The binder covered the exposed edge of the N-terminal strand of RaiA, a ribosome-associated translation inhibitor from the Patescibacteria group, along with the following loop and part of the adjoining sheet. All structures and binding outcomes here were computed, and none was measured.

Target sequence: MEIKYFVQNFILDDKSKKFLEEKIKKLERFSDKIWEAKVDVSYNPDRIKEQIFRLEINLRMPNKILRGVIRAANLQTAIDQVEQKLKRQLRKYKGFGQTKKRLTQKIIRKIKRKI

Starting binder, 93 residues: NDENVLEFSMNRLKDKDGNPYLRFTAKKGDKELTLSVGKDGKLSEDTYERIKEFFERFGVSESDFREFLERMREQMRDVFGGAYDDFFDRALQ

Computed backbone of the complex, before any changes:
Amino acid sequence: MEIKYFVQNFILDDKSKKFLEEKIKKLERFSDKIWEAKVDVSYNPDRIKEQIFRLEINLRMPNKILRGVIRAANLQTAIDQVEQKLKRQLRKYKGFGQTKKRLTQKIIRKIKRKI
Amino acid sequence: NDENVLEFSMNRLKDKDGNPYLRFTAKKGDKELTLSVGKDGKLSEDTYERIKEFFERFGVSESDFREFLERMREQMRDVFGGAYDDFFDRALQ
């Protein structure tokens, strides 16, 4: 999986990158089909305190991009909240894939019986 | 310093006289490109070639190269208005 960072008016230190990468790695537990994570971090001190950080993560998957956007007062809060948001979306995507796989297996068995 | 990690960053800074300038950084692995642009600086053909060479040498896709240039344009417009539009019009054609 490739990781791309886009950082505006903020210094994204190695500790924060490691924390982000650990969270993104945990998301791979729900799907091994994540090709790319695009991470947008921006700092805007002119916004209200609760929104000075904007974190957007886009997960590129087959036929879909899953997107999470959070505004928060600090980066760690934004990371935790965006992870939960993406985790919920990944569970939904995995459940759809499992249903499709089961249906495909049913169809294959039905065809084999006719032969 | 992971080869699968690409980082673009930009910072709005001020010089000793309080004049705004922008610093753009592109990183992949242990390789880095840094550009600083102020109000009286010019983005030249040499600057474009430096950016292009970085992306080609380190295997960055054309879509990532274009996205970097588009994000640069947005930040340059926010700080300097249209002063650098000619550079980006040529670079993004």

The binder's first strand paired with the target's through backbone hydrogen bonds to target I3, Y5, V7 and N9. On one side, binder V5 and E7 lay against target Y5, and E7 formed a salt bridge with target K17. On the other, binder F8, E67 and R71 surrounded target F6. Binder D64, E67 and R71, all in the second helix, made salt bridges with target K4, K38 and D40, respectively.

With F8→W/R12→L, the predictions suggested, the binder might well bind less avidly. Tryptophan preserved the strand pairing and the contact with target F6. Leucine kept the backbone hydrogen bond to target N9 but no longer rested against that residue. Either this loss or the bulkier ring could have been responsible.

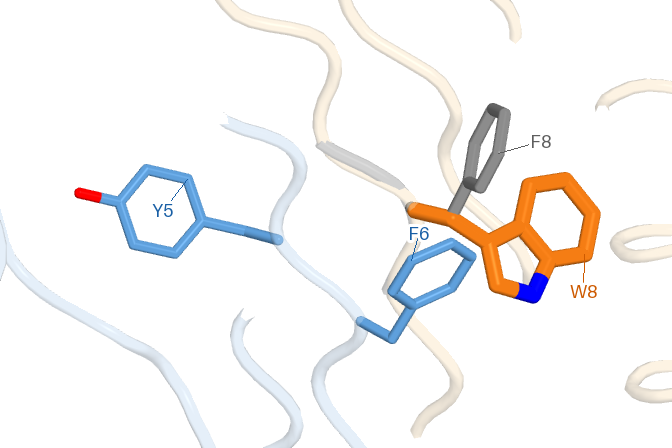
F8→W beside target Y5 and F6, with the old side chain gray, the new one orange and target residues blue. Only one of the repeated predictions is pictured each time, with dashes for its possible hydrogen bonds; the text counts only contacts that most of the models share.

F8→Y/N11→Y/R71→H probably left the binder binding far less tightly, as modelled. No reliable complex emerged. Binder F8 and R71 had both flanked target F6, and N11 had hydrogen-bonded to the target F10 backbone. Histidine, shorter and mostly neutral, was an unlikely substitute in the salt bridge to target D40.

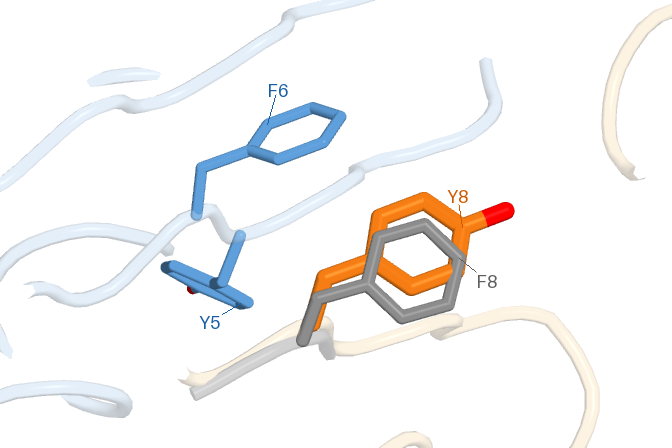
F8→Y with target Y5 and F6.

The N4→I/E7→K/F8→L change was predicted to hurt binding badly. The binder's placement became uncertain. Lysine put a positive charge where glutamate had paired with target K17, a plausible source of repulsion, while leucine removed the ring beside target F6. Binder N4 had contributed only backbone pairing.

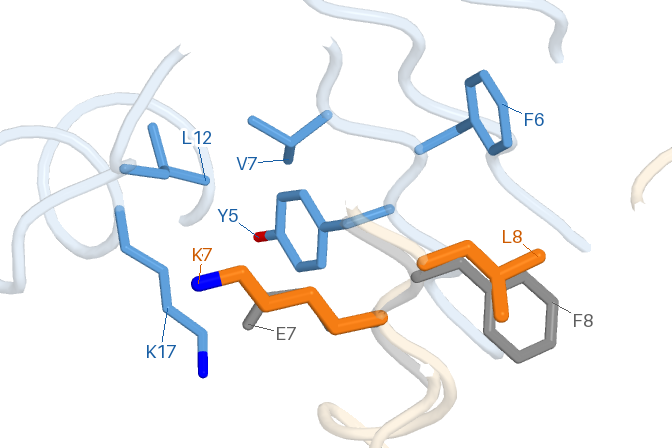
F8→L and E7→K with target Y5, F6, V7, L12 and K17.

With F8→R/R71→N, the binder was expected to bind much less tightly. Again there was no dependable binding geometry. Both mutations altered the surroundings of target F6, replacing a nonpolar neighbor with a charge and removing the arginine that reached target D40.

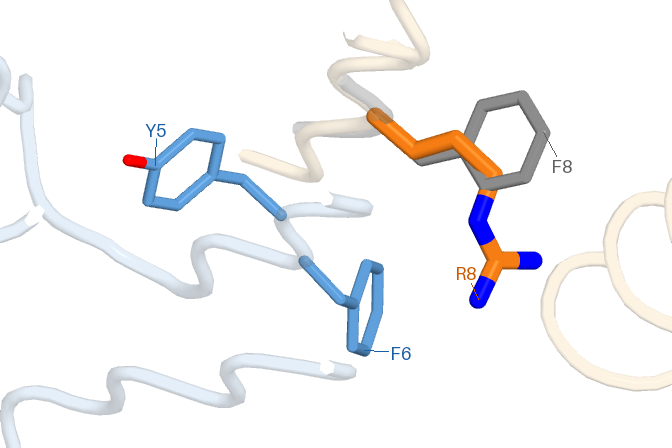
F8→R with target Y5 and F6.

Once M10→F/N11→L/D46→E went ahead, the incumbent was outperformed in predicted binding. Phenylalanine retained methionine's backbone bonds and added packing against target F6 and Q8. Leucine traded asparagine's hydrogen bond for contact with target N9, F10 and I11. Binder E46 made no lasting contact, and binder R12 lost its bond to target N9. Covering more nonpolar surface likely explained the gain, and all three mutations were carried forward.

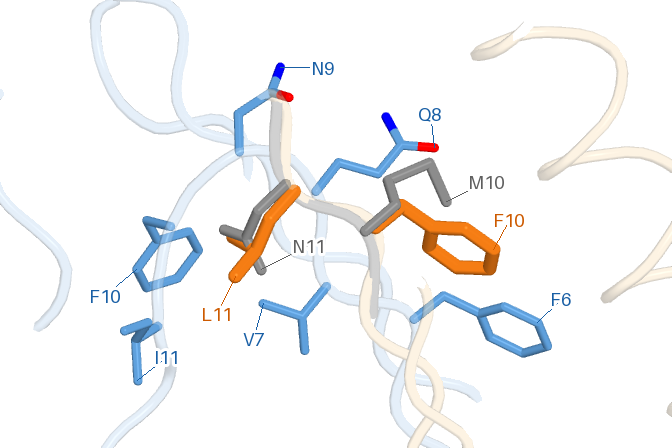
M10→F and N11→L with target F6, V7, Q8, N9, F10 and I11.

The computed outcome of F8→L/Q75→R was a loss of binding. Leucine still paired with the target strand and touched target F6, while arginine settled against target Q8, which glutamine had only grazed. Binder D64 now sat near the like-charged target E2 and E36. That repulsion, or a poorer fit of leucine against the ring, may have outweighed the new contact.

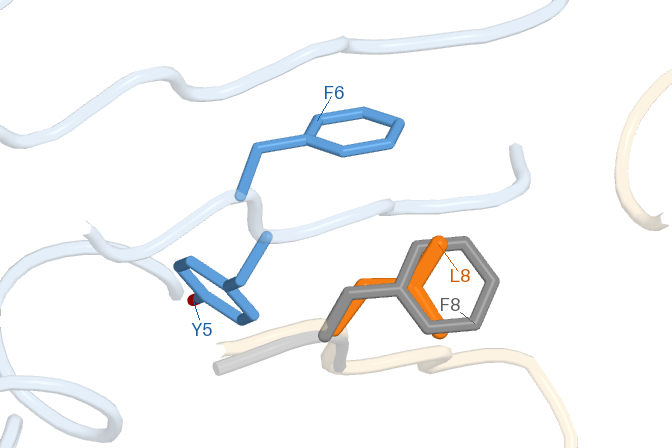
F8→L with target Y5 and F6.

With E7→P/S9→A/L11→N, the modelled binder might well bind far less avidly. It found no convincing position on the target. Proline cannot bridge to target K17 and tends to distort a strand, and restoring asparagine removed the leucine that had covered target F10 and I11. Binder S9 had made only glancing contacts.

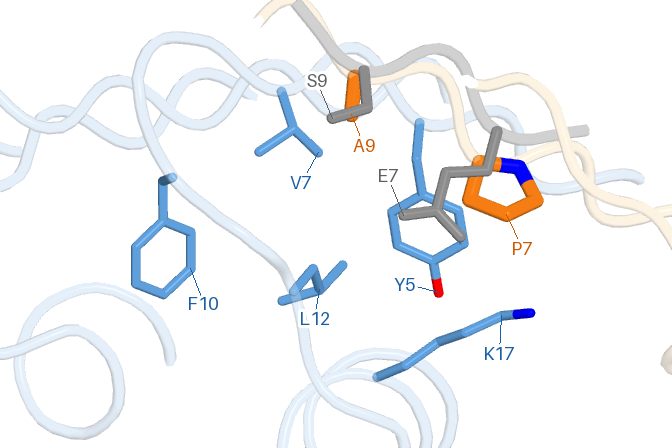
E7→P and S9→A with target Y5, V7, F10, L12 and K17.

S9→T/F10→E/E67→L probably left the binder holding the target much less tightly, by the prediction. Threonine gained contact with target V7. Glutamate at position 10 hydrogen-bonded to the target N9 backbone but gave up the packing on target F6 and Q8. Leucine still touched target F6 but could not bridge to target K38. Those losses seemed the likelier causes.

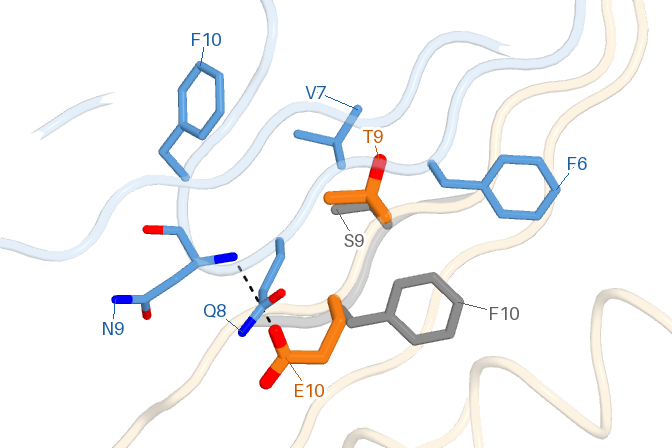
F10→E and S9→T with target F6, V7, Q8, N9 and F10.

The V5→L/E7→M/F8→N change sharply hurt computed binding. Leucine and methionine kept contact with target Y5 and reached target E21 and L12, respectively, but the salt bridge to target K17 disappeared. Asparagine added a hydrogen bond to the target Y5 backbone while placing a small polar group against target F6. The extra contacts apparently could not replace a charge pair and an aromatic neighbor.

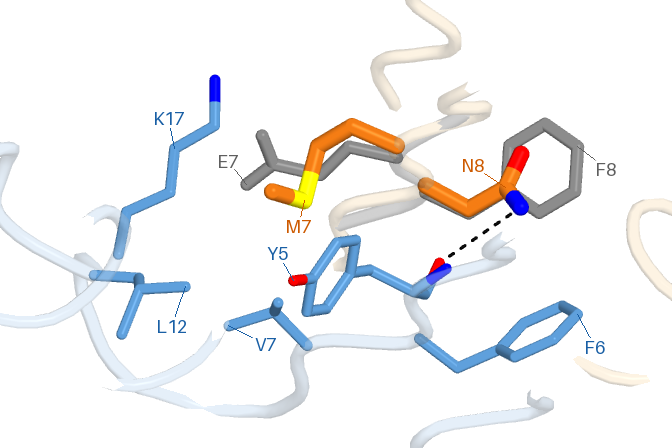
E7→M and F8→N with target Y5, F6, V7, L12 and K17.

With L6→V/F8→L, much weaker binding was expected. Both positions kept their backbone pairing, and leucine still met target F6. Valine no longer touched target K4, and binder D64 lay near the acidic target E36. These modest differences did not account for so large a drop, though the ring at position 8 was again missing.

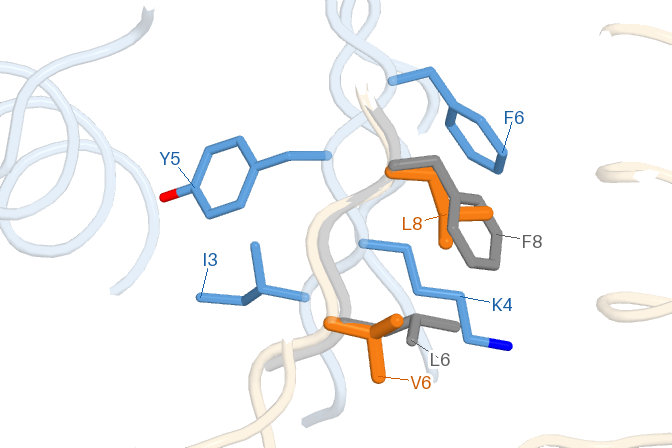
F8→L and L6→V with target I3, K4, Y5 and F6.

When V5→E/F10→V was applied, the incumbent remained the better predicted binder. Glutamate gained a salt bridge to target K17 but, like binder D2, sat close to the negative target E21. Valine touched target Q8 without reaching target F6, and binder N4 lost its pairing with target I3. The new bridge was presumably offset by repulsion and a looser fit.

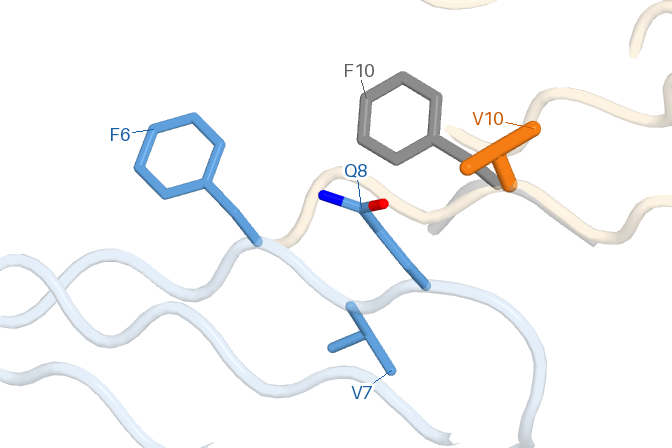
F10→V with target F6, V7 and Q8.

The modelled outcome of L11→Y/E67→W was a large loss of binding. No trustworthy complex was obtained. Large rings replaced the leucine fitted against the target loop and the glutamate paired with target K38, so crowding and the missing charge were both possible causes.

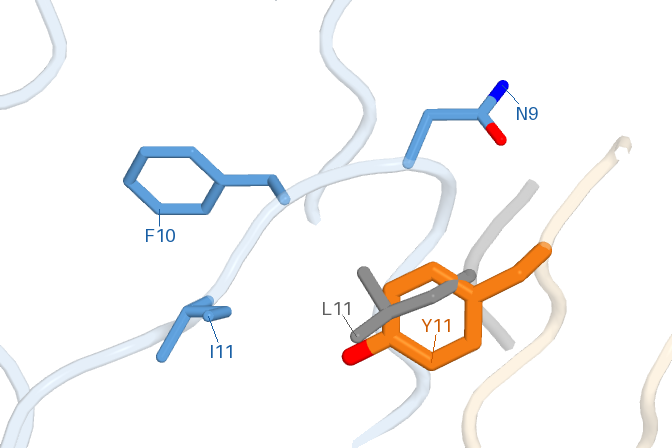
L11→Y with target N9, F10 and I11.

With L11→T/E67→H, the calculations indicated that the binder might well bind less avidly. Threonine made none of leucine's contacts with target N9, F10 and I11. Histidine stayed against target F6 and hydrogen-bonded to target D40, while binder D64 took over the bridge to target K38. Given that partial compensation, the uncovered loop looked the likelier cost.

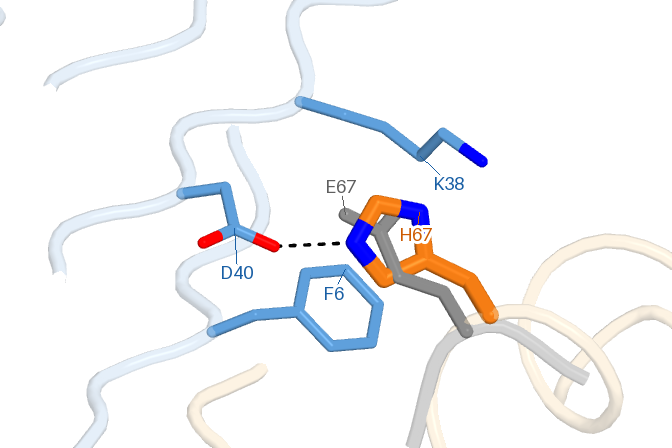
E67→H with target F6, K38 and D40, the old binder laid onto the new pose.

S9→T/R12→P probably left the binder binding more tightly in the model. Threonine packed against target V7 and proline against target N9, where the old side chains had only brushed them. Threonine suits strands and proline restricts the backbone, so a stiffer binding edge may also have helped. The pair was kept. Threonine's presence here suggested that it had not caused the earlier loss with S9→T/F10→E/E67→L.

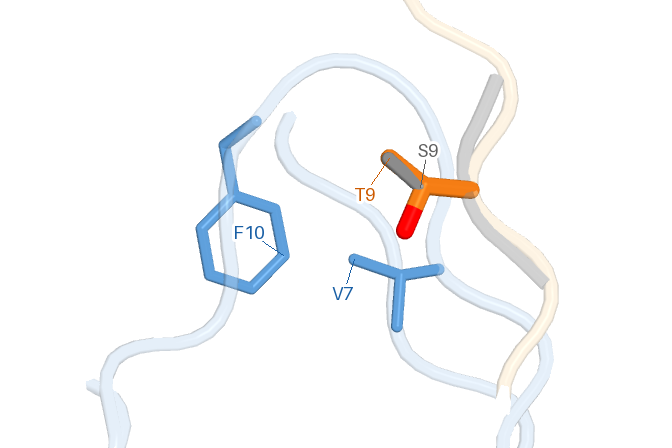
S9→T with target V7 and F10.

The N4→F/L6→Y/F10→L change was computed to hurt binding severely. Phenylalanine added nothing to the backbone pairing at position 4. Tyrosine kept contact with target K4 and gained packing and a hydrogen bond with target E2. However, leucine lost touch with target Q8, and binder E67 left target F6. The bulky tyrosine may have displaced the helix, or the ring at position 10 may have been missed.

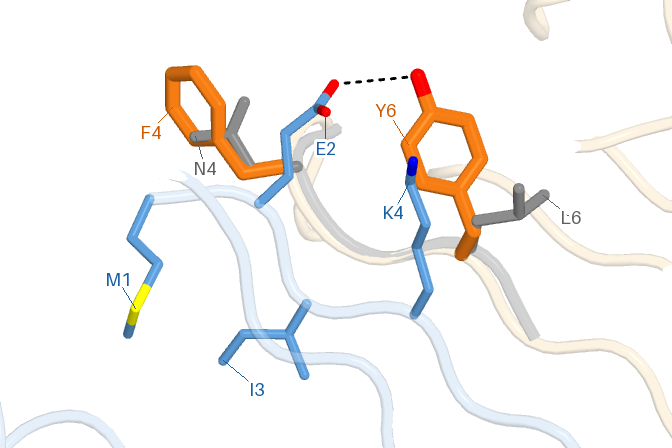
L6→Y and N4→F with target M1, E2, I3 and K4.

With E7→I/F10→I/R71→S, the binder was expected to bind less tightly. Both isoleucines preserved their predecessors' packing, and serine hydrogen-bonded to target Q8. Yet the salt bridges to target K17 and D40 were gone, binder D64 switched from target K4 to K38, and binder residues 67 and 71 no longer touched target F6. The depleted charge network was a likely cause.

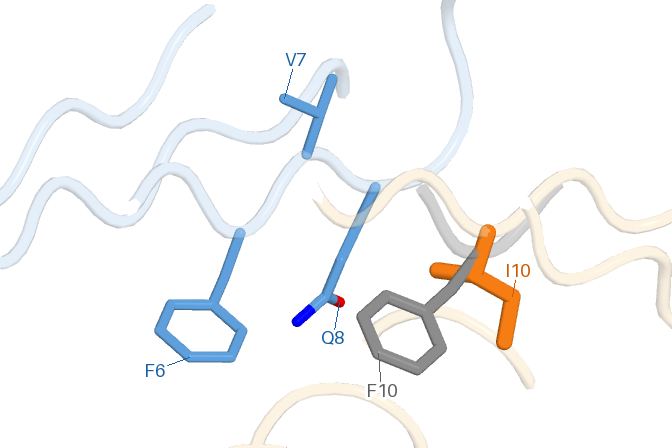
F10→I with target F6, V7 and Q8.

After F24→V/E53→R, the incumbent was still predicted to be the better binder. Neither position, in the binder's second strand and first helix, held a steady target contact before or after. The interface offered little explanation, although shrinking binder F24 could have loosened the fold behind it.

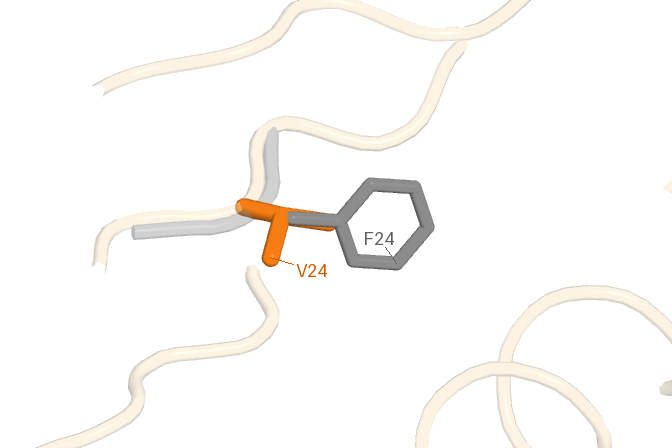
F24→V, with no target residue close enough to be drawn.

The predicted outcome of L6→A/K42→P/F58→A was a gain in binding. Alanine at position 6 kept the backbone bonds to target I3 and Y5 but gave up contact with target K4, so that contact appeared dispensable in this setting. The other mutations, in a binder loop and the first helix, had no persistent target contacts. The contacts did not explain the improvement, and all three mutations were retained.

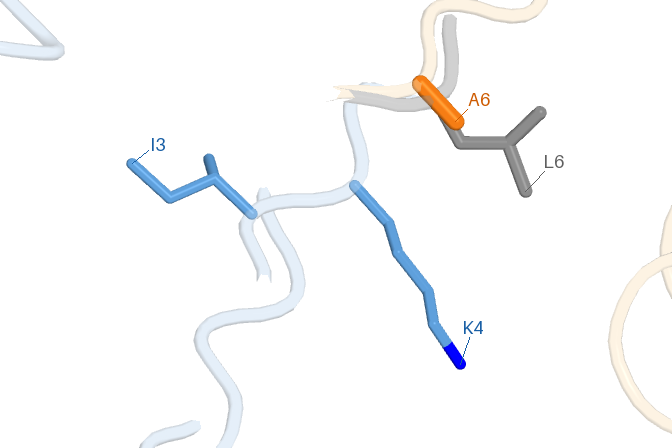
L6→A with target I3 and K4.

That variant was the best overall, with a confidently modelled interface and far better predicted binding than the start. It carried L6→A/S9→T/M10→F/N11→L/R12→P/K42→P/D46→E/F58→A.

Final binder: NDENVAEFTFLPLKDKDGNPYLRFTAKKGDKELTLSVGKDGPLSEETYERIKEFFERAGVSESDFREFLERMREQMRDVFGGAYDDFFDRALQ

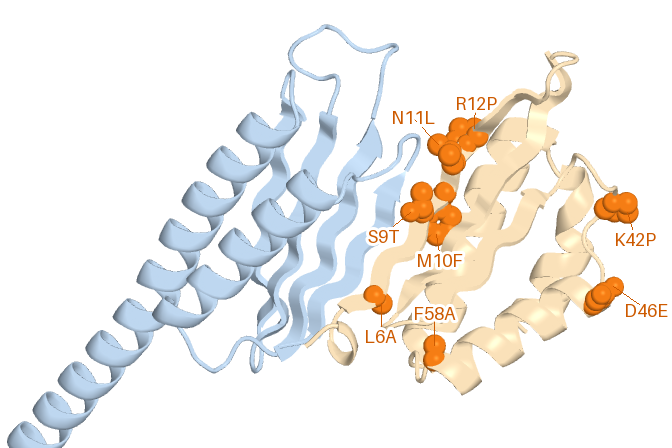
The whole final complex, with the target pale blue, the binder pale orange and side chains that differ from the start as orange spheres.

For this target, the predictions favored a binder strand that paired with the exposed edge through binder positions 4, 6, 8 and 10. They favored phenylalanine at 8 and 10 beside target F6, and leucine at 11 over target F10 and I11. Compact side chains suited the other strand positions: valine at 5 against target Y5, alanine at 6, threonine at 9 against target V7, and proline at 12 against target N9. Around these they favored complementary charges, with binder E7, D64, E67 and R71 facing target K17, K4, K38 and D40, respectively.

The predictions argued against replacing either phenylalanine, putting a polar or larger residue at 11, and trading salt bridges for extra packing. Every variant combined mutations, so these preferences were inferred from recurring patterns rather than isolated effects.